User: I want to learn what makes a nanobody better against a gp436 family protein from Bilophila. The sequence may be only one domain of it.
Target: MAGVTVYATPDQLVALFGEDEMLTLAAGADGELDEARITAAIEWASSEADSYLSARYPTPISPVPPILTNVVGDIARYRLTGHNTLENEVILRRYEKAIEWLLRIAKGLADLPGQDAGGESGDGTDGVGITPGARDWT
The starting binder is a nanobody (VHH) of 118 residues, numbered sequentially along the chain.
Starting design: QVQLQESGGGLVQPGGSLRLSCIASGRTSSINSMGWFRQVPGKERTFVSGINWDDGIAYYVNSVKGRFTISRDRAKNTVYLQMNSLKPEDTAVYYCAADDRRRFLEYWGQGTQVTVSS

Folding the sequences together gives this model.
Amino acid sequence: MAGVTVYATPDQLVALFGEDEMLTLAAGADGELDEARITAAIEWASSEADSYLSARYPTPISPVPPILTNVVGDIARYRLTGHNTLENEVILRRYEKAIEWLLRIAKGLADLPGQDAGGESGDGTDGVGITPGARDWT
Amino acid sequence: QVQLQESGGGLVQPGGSLRLSCIASGRTSSINSMGWFRQVPGKERTFVSGINWDDGIAYYVNSVKGRFTISRDRAKNTVYLQMNSLKPEDTAVYYCAADDRRRFLEYWGQGTQVTVSS
């Protein structure tokens, strides 16, 4: 069995958010980054992204557009806080915007840059109502 | 402290089903999400499925979508993984994990073996 397909790497999260923030979220022993925990958050976040993207595109997405890496980075950062309702306004707001963008793509209201969409934007009207982790067959 | 205990693993034929359970005990009021990971000997643990504790929204790795369903029972502090249409590549030790309000994946169970063989 192949491993989990991901849209970001631990190094990319450090580039996006800075080492100080990443250490706050995911330091292990001796103050080093816990790559296993970061990788788990990225895997979870990539699965969340795919729950929306698979409505319109073959997954895994390839090549990975930089906006998707950024979106998965925002979701993974949110997961690393351990709170879905955390009061950190910046992290929560970025997570919400990432989900909104993914939902607009799933509904056909936006397109993933650099990808050939498999269908017309109108295909989403009968398929709207996507629940994460499920397919809508109506 | 939170303790996690998995159960429900076993030997099953390809195409069969198993239901894993993970019961959380101790100071469980701070659990924010729970999930399942799996590990084949000699390889890293990898994500299988996760669920938000409060709203019940679920996530899956692509290889299990449509076959596995995660759910939770907040009254029993339990998360379940219903595994249908099992394949030999699903053979692994399955670990339950939970995050704390401040730390992603703070707590881990001891694992339960799932073996799918023809």
């Amino acid at each position: 069995m192949a491993g989990v397909t991901v849209y970001a790497t631990p190094d990319q999260l450090v580039a996006l958010f800075g080492e100080d923030e990443m250490l706050t979220l995911a330091a292990g022993a001796d103050g080093e980054l816990d790559e296993a925990r970061i990788t788990a958050a990225i895997e979870w976040a990539s699965s969340e992204a795919d729950s929306y993207l698979s409505a319109r595109y073959p997954t895994p997405i390839s090549p990975v557009p930089p906006i998707l890496t950024n979106v998965v980075g925002d979701i993974a950062r949110y997961r690393l806080t351990g709170h879905n309702t955390l009061e950190n306004e910046v992290i929560l707001r970025r997570y919400e915007k990432a989900i909104e963008w993914l939902l607009r793509i799933a509904k056909g209201l936006a397109d993933l840059p650099g990808q050939d969409a498999g269908g017309e934007s109108g295909d989403g009207t009968d398929g709207v109502g996507i629940t994460p982790g499920a397919r809508d067959w109506t | 402290q939170v303790q996690l205990q998995e159960s429900g693993g076993g030997l099953v034929q390809p195409g069969g089903s198993l239901r894993l359970s993970c019961i959380a005990s101790g100071r469980t009021s701070s659990i924010n999400s729970m999930g399942w990971f799996r590990q084949v000997p000699g390889k890293e643990r990898t994500f299988v499925s996760g669920i938000n504790w409060d709203d019940g929204i679920a996530y899956y790795v692509n290889s299990v979508k449509g076959r596995f369903t995660i759910s939770r029972d907040r009254a029993k502090n339990t998360v379940y993984l219903q595994m249908n249409s099992l394949k030999p590549e699903d053979t692994a030790v399955y670990y339950c994990a939970a995050d704390d309000r401040r730390r992603f994946l703070e707590y881990w169970g001891q694992g339960t073996q799932v073996t799918v063989s023809s």
Where does it sit on the target?

Reply: Mostly on helical surface. The site includes target residues R37, A40, A41, E43, W44, S47 and E48 in one stretch and R79, L80 and T81 in another, with the loop residues G82, H83 and N84 beside them. The binder's F104, in CDR3, lies against A40, A41, W44, R79 and L80. Its framework F47 covers E43, W44 and S47, and Y59, in CDR2, rests on W44 and E48. Near the loop, N32 and D99 both meet G82. Structures and binding effects alike are computed by a model, not measured, so whether any of these designs really binds is unknown.

User: The first round is N52S. What does N52 do, and how would you describe the impact of the replacement on binding?

Reply: N52 is in CDR2 and hydrogen-bonds to the target's R79. The predicted impact is negative, and large, so the template stays as it is. S52 keeps no steady contact with the target. Serine is shorter than asparagine, which probably leaves R79 without its partner.

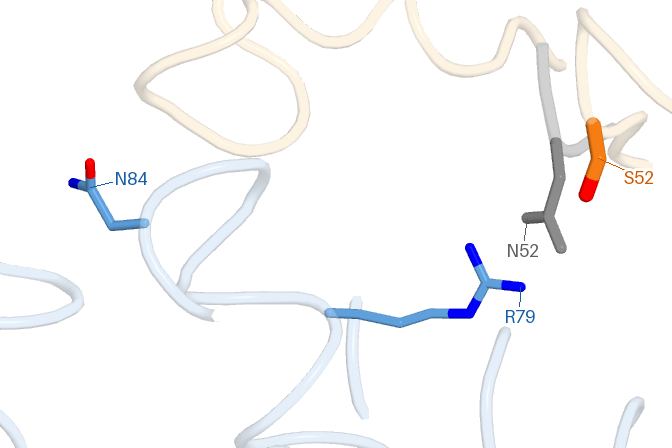
N52S beside target residues R79 and N84, with the old side chain in gray, the new one in orange and the target in blue. Each close-up shows one of several predicted models, with close polar atoms joined by dashes; the discussion ignores those that don't recur across predictions.

User: Next, D99T in CDR3. Helps, hurts, or neutral?

Reply: D99 sits against G82 of the target. The prediction is that D99T hurts, by a wide margin, and the template is unchanged. The model finds no pose it trusts for this variant, so there are no new contacts to read. Threonine lacks aspartate's negative charge, which may matter here, but one contact with a glycine doesn't explain so large a drop.

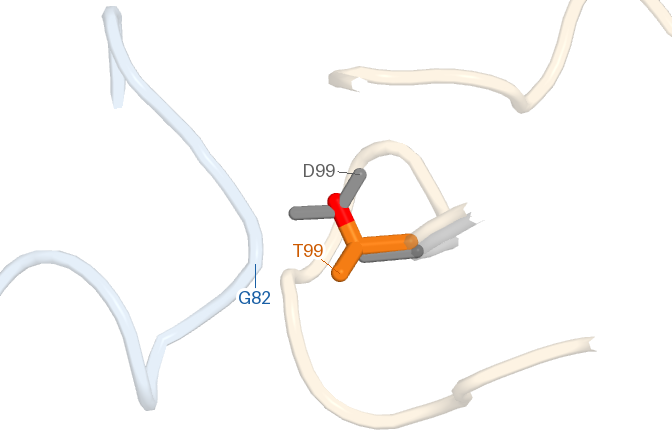
D99T laid onto the earlier design's pose, near target residue G82.

User: N52Y+A58V changes two CDR2 positions at once. Would the variant bind the target more weakly than the template, or more strongly?

Reply: N52 holds R79 through its hydrogen bond, while A58 has no steady contact. Much more weakly, according to the prediction, so the pair is dropped. Again the variant has no reliable pose. Tyrosine is far bulkier than asparagine and may not fit beside R79, but with two replacements together the blame can't be assigned.

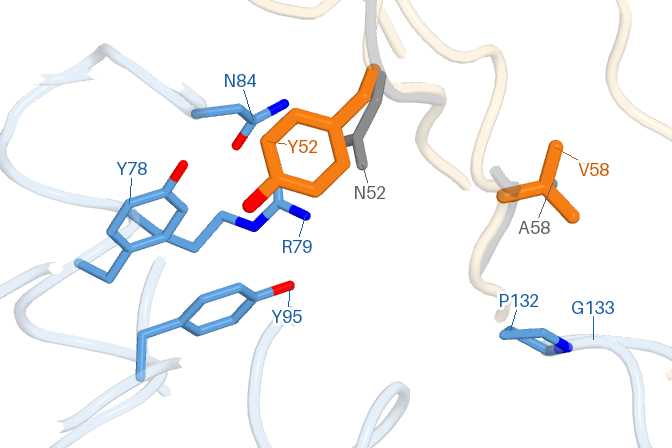
N52Y+A58V laid onto the earlier design's pose, with target residues Y78, R79, N84, Y95, P132 and G133.

User: Now N32K, in CDR1. Does it reduce binding to the target?

Reply: N32 hydrogen-bonds to the backbone of G82 and lies against G82 and H83. No, the replacement is predicted to increase binding, by a clear step, and N32K becomes the new template. K32 gives up the bond to G82 but stays against H83, and D99 now hydrogen-bonds to H83. That new bond plausibly makes up for the lost one.

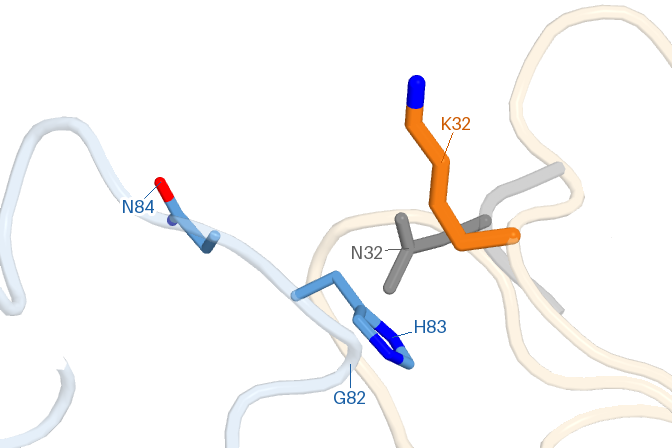
N32K beside target residues G82, H83 and N84.

User: On that template, D100T+R102N changes two CDR3 residues. If the variant were made, would it lose its grip on the target?

Reply: Both residues make only light contact: D100 with G82, and R102 with L80, T81, G82 and N84. Yes, its grip is expected to loosen badly, and the template stands. The pose shifts. T100 has no steady contact, N102 only grazes G82 and H83, and Y59 gains a contact with S47. Meanwhile K32 and D99 both lose H83. Each replacement removes a charge, which may unsettle the loop, but the round can't say which one matters more.

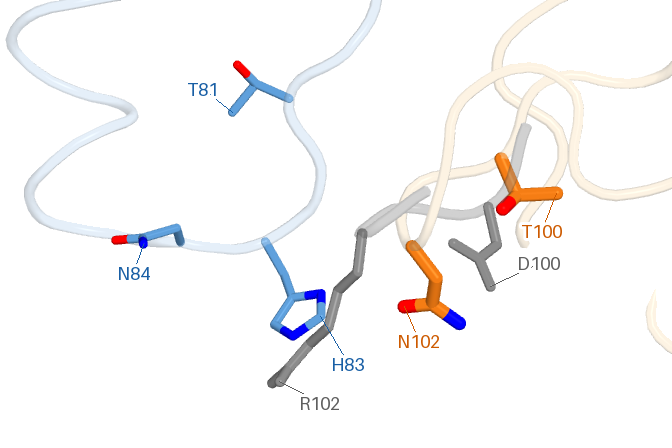
D100T+R102N near target residues T81, H83 and N84.

User: G35N, in CDR1. How would you describe its impact on binding?

Reply: G35 has no side chain and just brushes the target's W44. The impact is predicted to be negative and large, so G35 stays. No dependable pose emerges. Asparagine puts a side chain where there was none, and there may be no room for it next to W44.

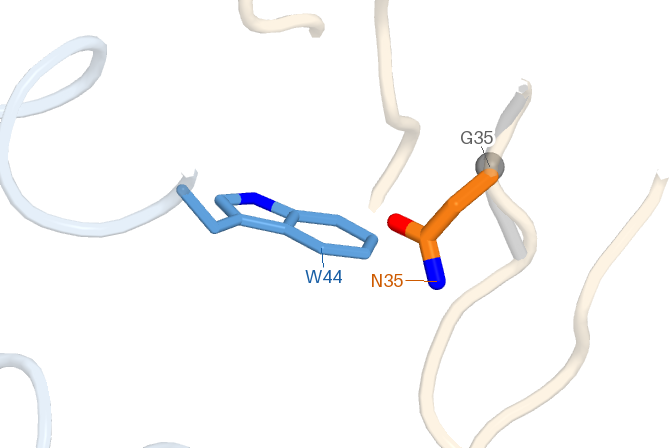
G35N laid onto the earlier design's pose, beside target residue W44.

User: And G35D at the same position: helps, hurts, or neutral?

Reply: The starting point is the same, a glycine lightly touching W44. It hurts, the model predicts, and again severely, so the template is kept. This variant has no trustworthy pose either. Aspartate is close to asparagine in size but carries a charge. Since both fail, added bulk is the simpler explanation.

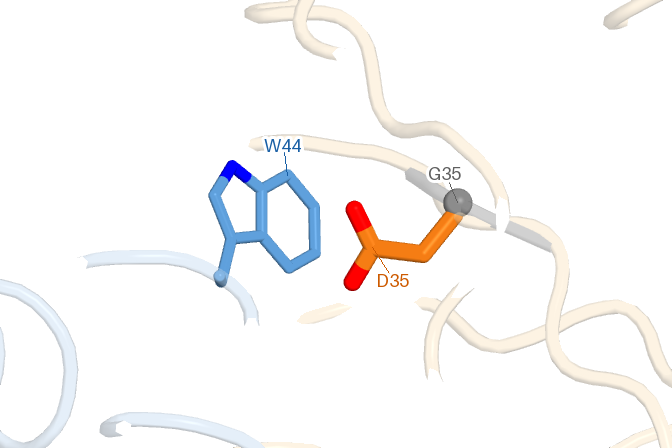
G35D laid onto the earlier design's pose, beside target residue W44.

User: Y59N moves to CDR2. Would this variant bind more weakly than the template, or more strongly?

Reply: Y59 lies against W44 and E48 and also hydrogen-bonds to E48. Far more weakly, by the prediction, and the replacement isn't carried forward. The model can't place the variant with confidence. Asparagine is smaller and more polar, so it probably covers this surface, W44 included, less well.

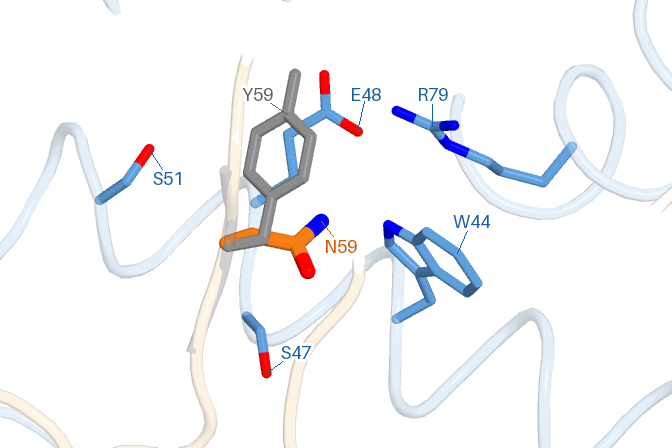
Y59N laid onto the earlier design's pose, with target residues W44, S47, E48, S51 and R79.

User: G50L+Y59E changes that position again, along with a nearby glycine. Does it reduce binding?

Reply: G50 only skims W44, while Y59 has the contacts with W44 and E48 just described. Yes, binding is predicted to fall sharply, and the template remains. There is no firm pose to inspect. E59 would bring a negative charge towards the target's own E48, a likely source of repulsion, while L50 adds bulk near W44. The two effects can't be separated here.

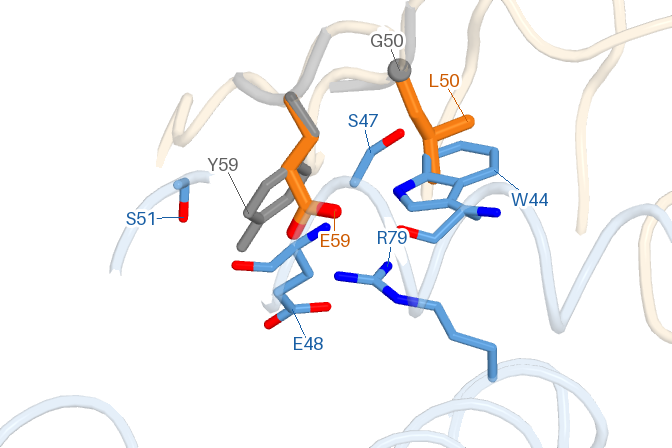
G50L+Y59E laid onto the earlier design's pose, with target residues W44, S47, E48, S51 and R79.

User: F104P, in CDR3. If it were made, would the variant lose its grip?

Reply: F104 sits against A40, A41, W44, R79 and L80, and its backbone hydrogen-bonds to R37. Yes, the grip is predicted to loosen greatly, so F104 is retained. The variant's pose can't be trusted. Proline has no aromatic ring and is smaller, so it probably can't fill the same largely nonpolar patch.

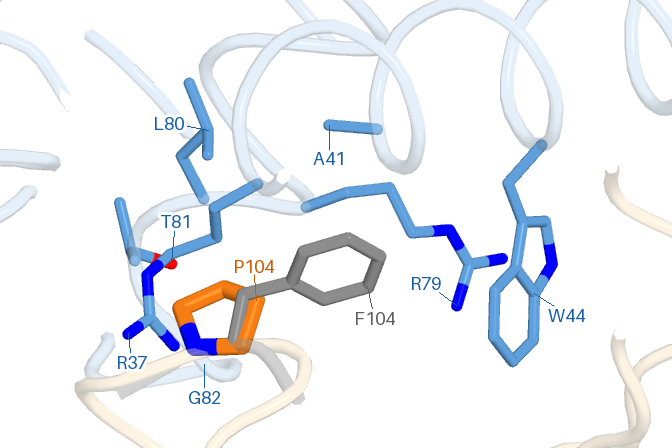
F104P laid onto the earlier design's pose, with target residues R37, A41, W44, R79, L80, T81 and G82.

User: G50R+F104K puts a positive charge at both positions. How would you describe the impact?

Reply: The template has G50 brushing W44 and F104 covering its broad patch. The predicted impact is negative, and large, so neither replacement is kept. The model offers no settled pose. K104 loses the ring and brings a positive charge near R37 and R79, which are also positive. That is a plausible problem, but R50 changes at the same time and could share the blame.

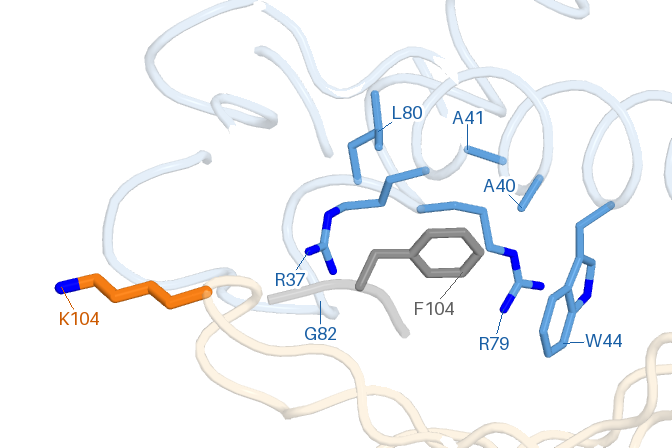
G50R+F104K laid onto the earlier design's pose, with target residues R37, A40, A41, W44, R79, L80 and G82.

User: N52S comes up again, now with K32 in place. Helps, hurts, or neutral?

Reply: N52 still hydrogen-bonds to R79. It hurts, the model predicts, as heavily as a "far worse" ranking implies, and the template is unchanged. S52 again has no steady contact, and this time K32 and D99 also lose H83. The shorter serine probably fails to hold R79 on either template.

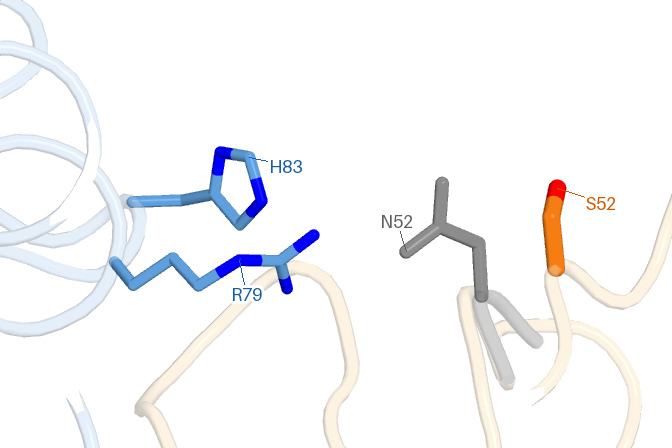
N52S on the K32 template, near target residues R79 and H83.

User: R101N, in CDR3. More weakly than the template, or more strongly?

Reply: R101 makes slight contact with T81, G82, H83 and N84. Much more weakly, according to the prediction, so R101 stays. No reliable pose comes out. Asparagine is shorter and uncharged, which may be the reason, though such light contacts don't account for the size of the loss.

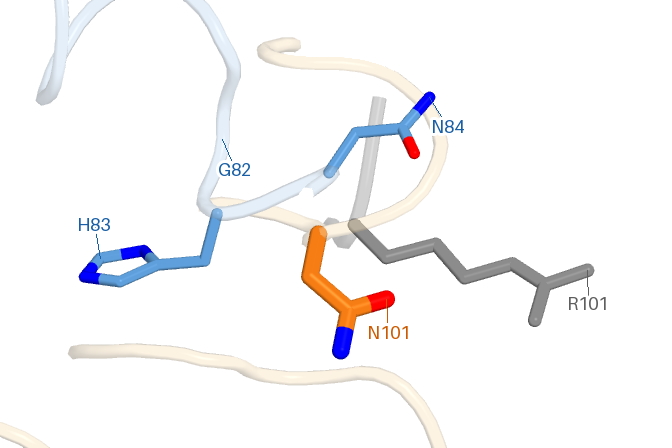
R101N laid onto the earlier design's pose, near target residues G82, H83 and N84.

User: Y59P+D100N pairs a CDR2 replacement with one in CDR3. Does it reduce binding?

Reply: Y59 touches W44 and E48 and hydrogen-bonds to E48, while D100 grazes G82. No, the pair is predicted to increase binding, by a clear step, and both replacements enter the template. P59 lies against S47 and E48, without the hydrogen bond or the contact with W44. N100 still grazes G82, and R103 now rests against R37. Proline is compact and nonpolar, which may suit this spot, but the contacts don't settle why the pair gains, or which replacement is responsible.

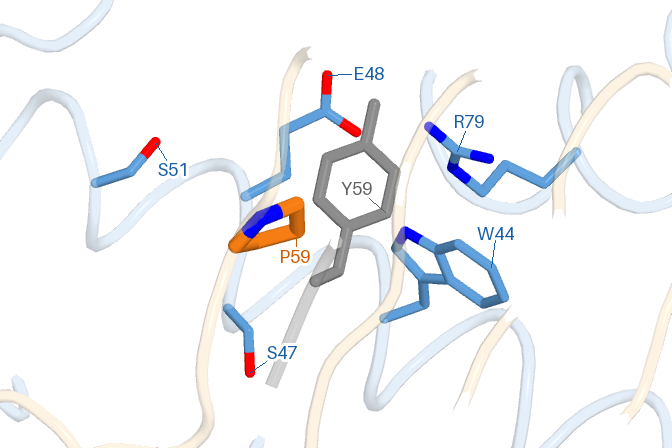
The Y59P part of the pair, with target residues W44, S47, E48, S51 and R79.

User: P59R then changes position 59 once more. Would the variant lose its grip?

Reply: P59 sits against S47 and E48. Yes, its grip is predicted to loosen severely, and P59 stays. The binder lands in a different pose, with R59 against G31 and E32 of the target. Arginine is long and charged where proline is compact and nonpolar, so it may not fit the original arrangement, even with E48 close by.

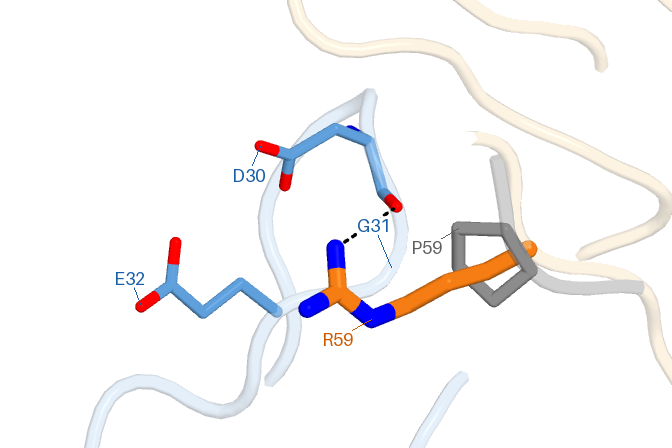
P59R in its new pose, with the old binder laid on for comparison and target residues D30, G31 and E32.

User: Which design is the overall best?

Reply: The template carrying N32K, Y59P and D100N, which is predicted to bind far better than the starting design.
Final design: QVQLQESGGGLVQPGGSLRLSCIASGRTSSIKSMGWFRQVPGKERTFVSGINWDDGIAPYVNSVKGRFTISRDRAKNTVYLQMNSLKPEDTAVYYCAADNRRRFLEYWGQGTQVTVSS

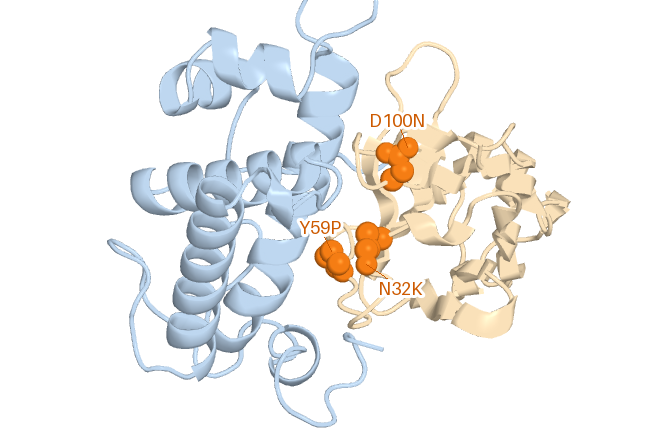
The whole final complex, with the target in pale blue, the binder in pale orange and the side chains that differ from the start as orange spheres.

User: So what does this target want from a binder?

Reply: The predictions favor a large aromatic at 104, filling the patch formed by A40, A41, W44, R79 and L80. Proline fails there, and so does lysine, though only alongside G50R. F47 stays against E43, W44 and S47 throughout the final design's interface, but it is never varied, so its importance is untested.

Position 52 needs a side chain that can hydrogen-bond to R79 and is the right size. Asparagine does this, serine fails twice, and tyrosine fails in a pair. Near H83, lysine at 32 and an acid at 99 look like a good combination, and D99T is costly even before K32 arrives.

Position 59 seems to favor a nonpolar surface against S47 and E48. Proline is in the best design, though it arrived with D100N, while asparagine and arginine fail, as does glutamate when paired with G50L. Glycine at 35 should stay, since both side chains tried there are predicted to be very damaging. Glycine at 50 is a less certain case, because it only changes in pairs.

Finally, be careful with the CDR3 arginines. Losing R101 is predicted to be costly despite its light contacts, and R102 is suspect too, although it was changed only together with D100.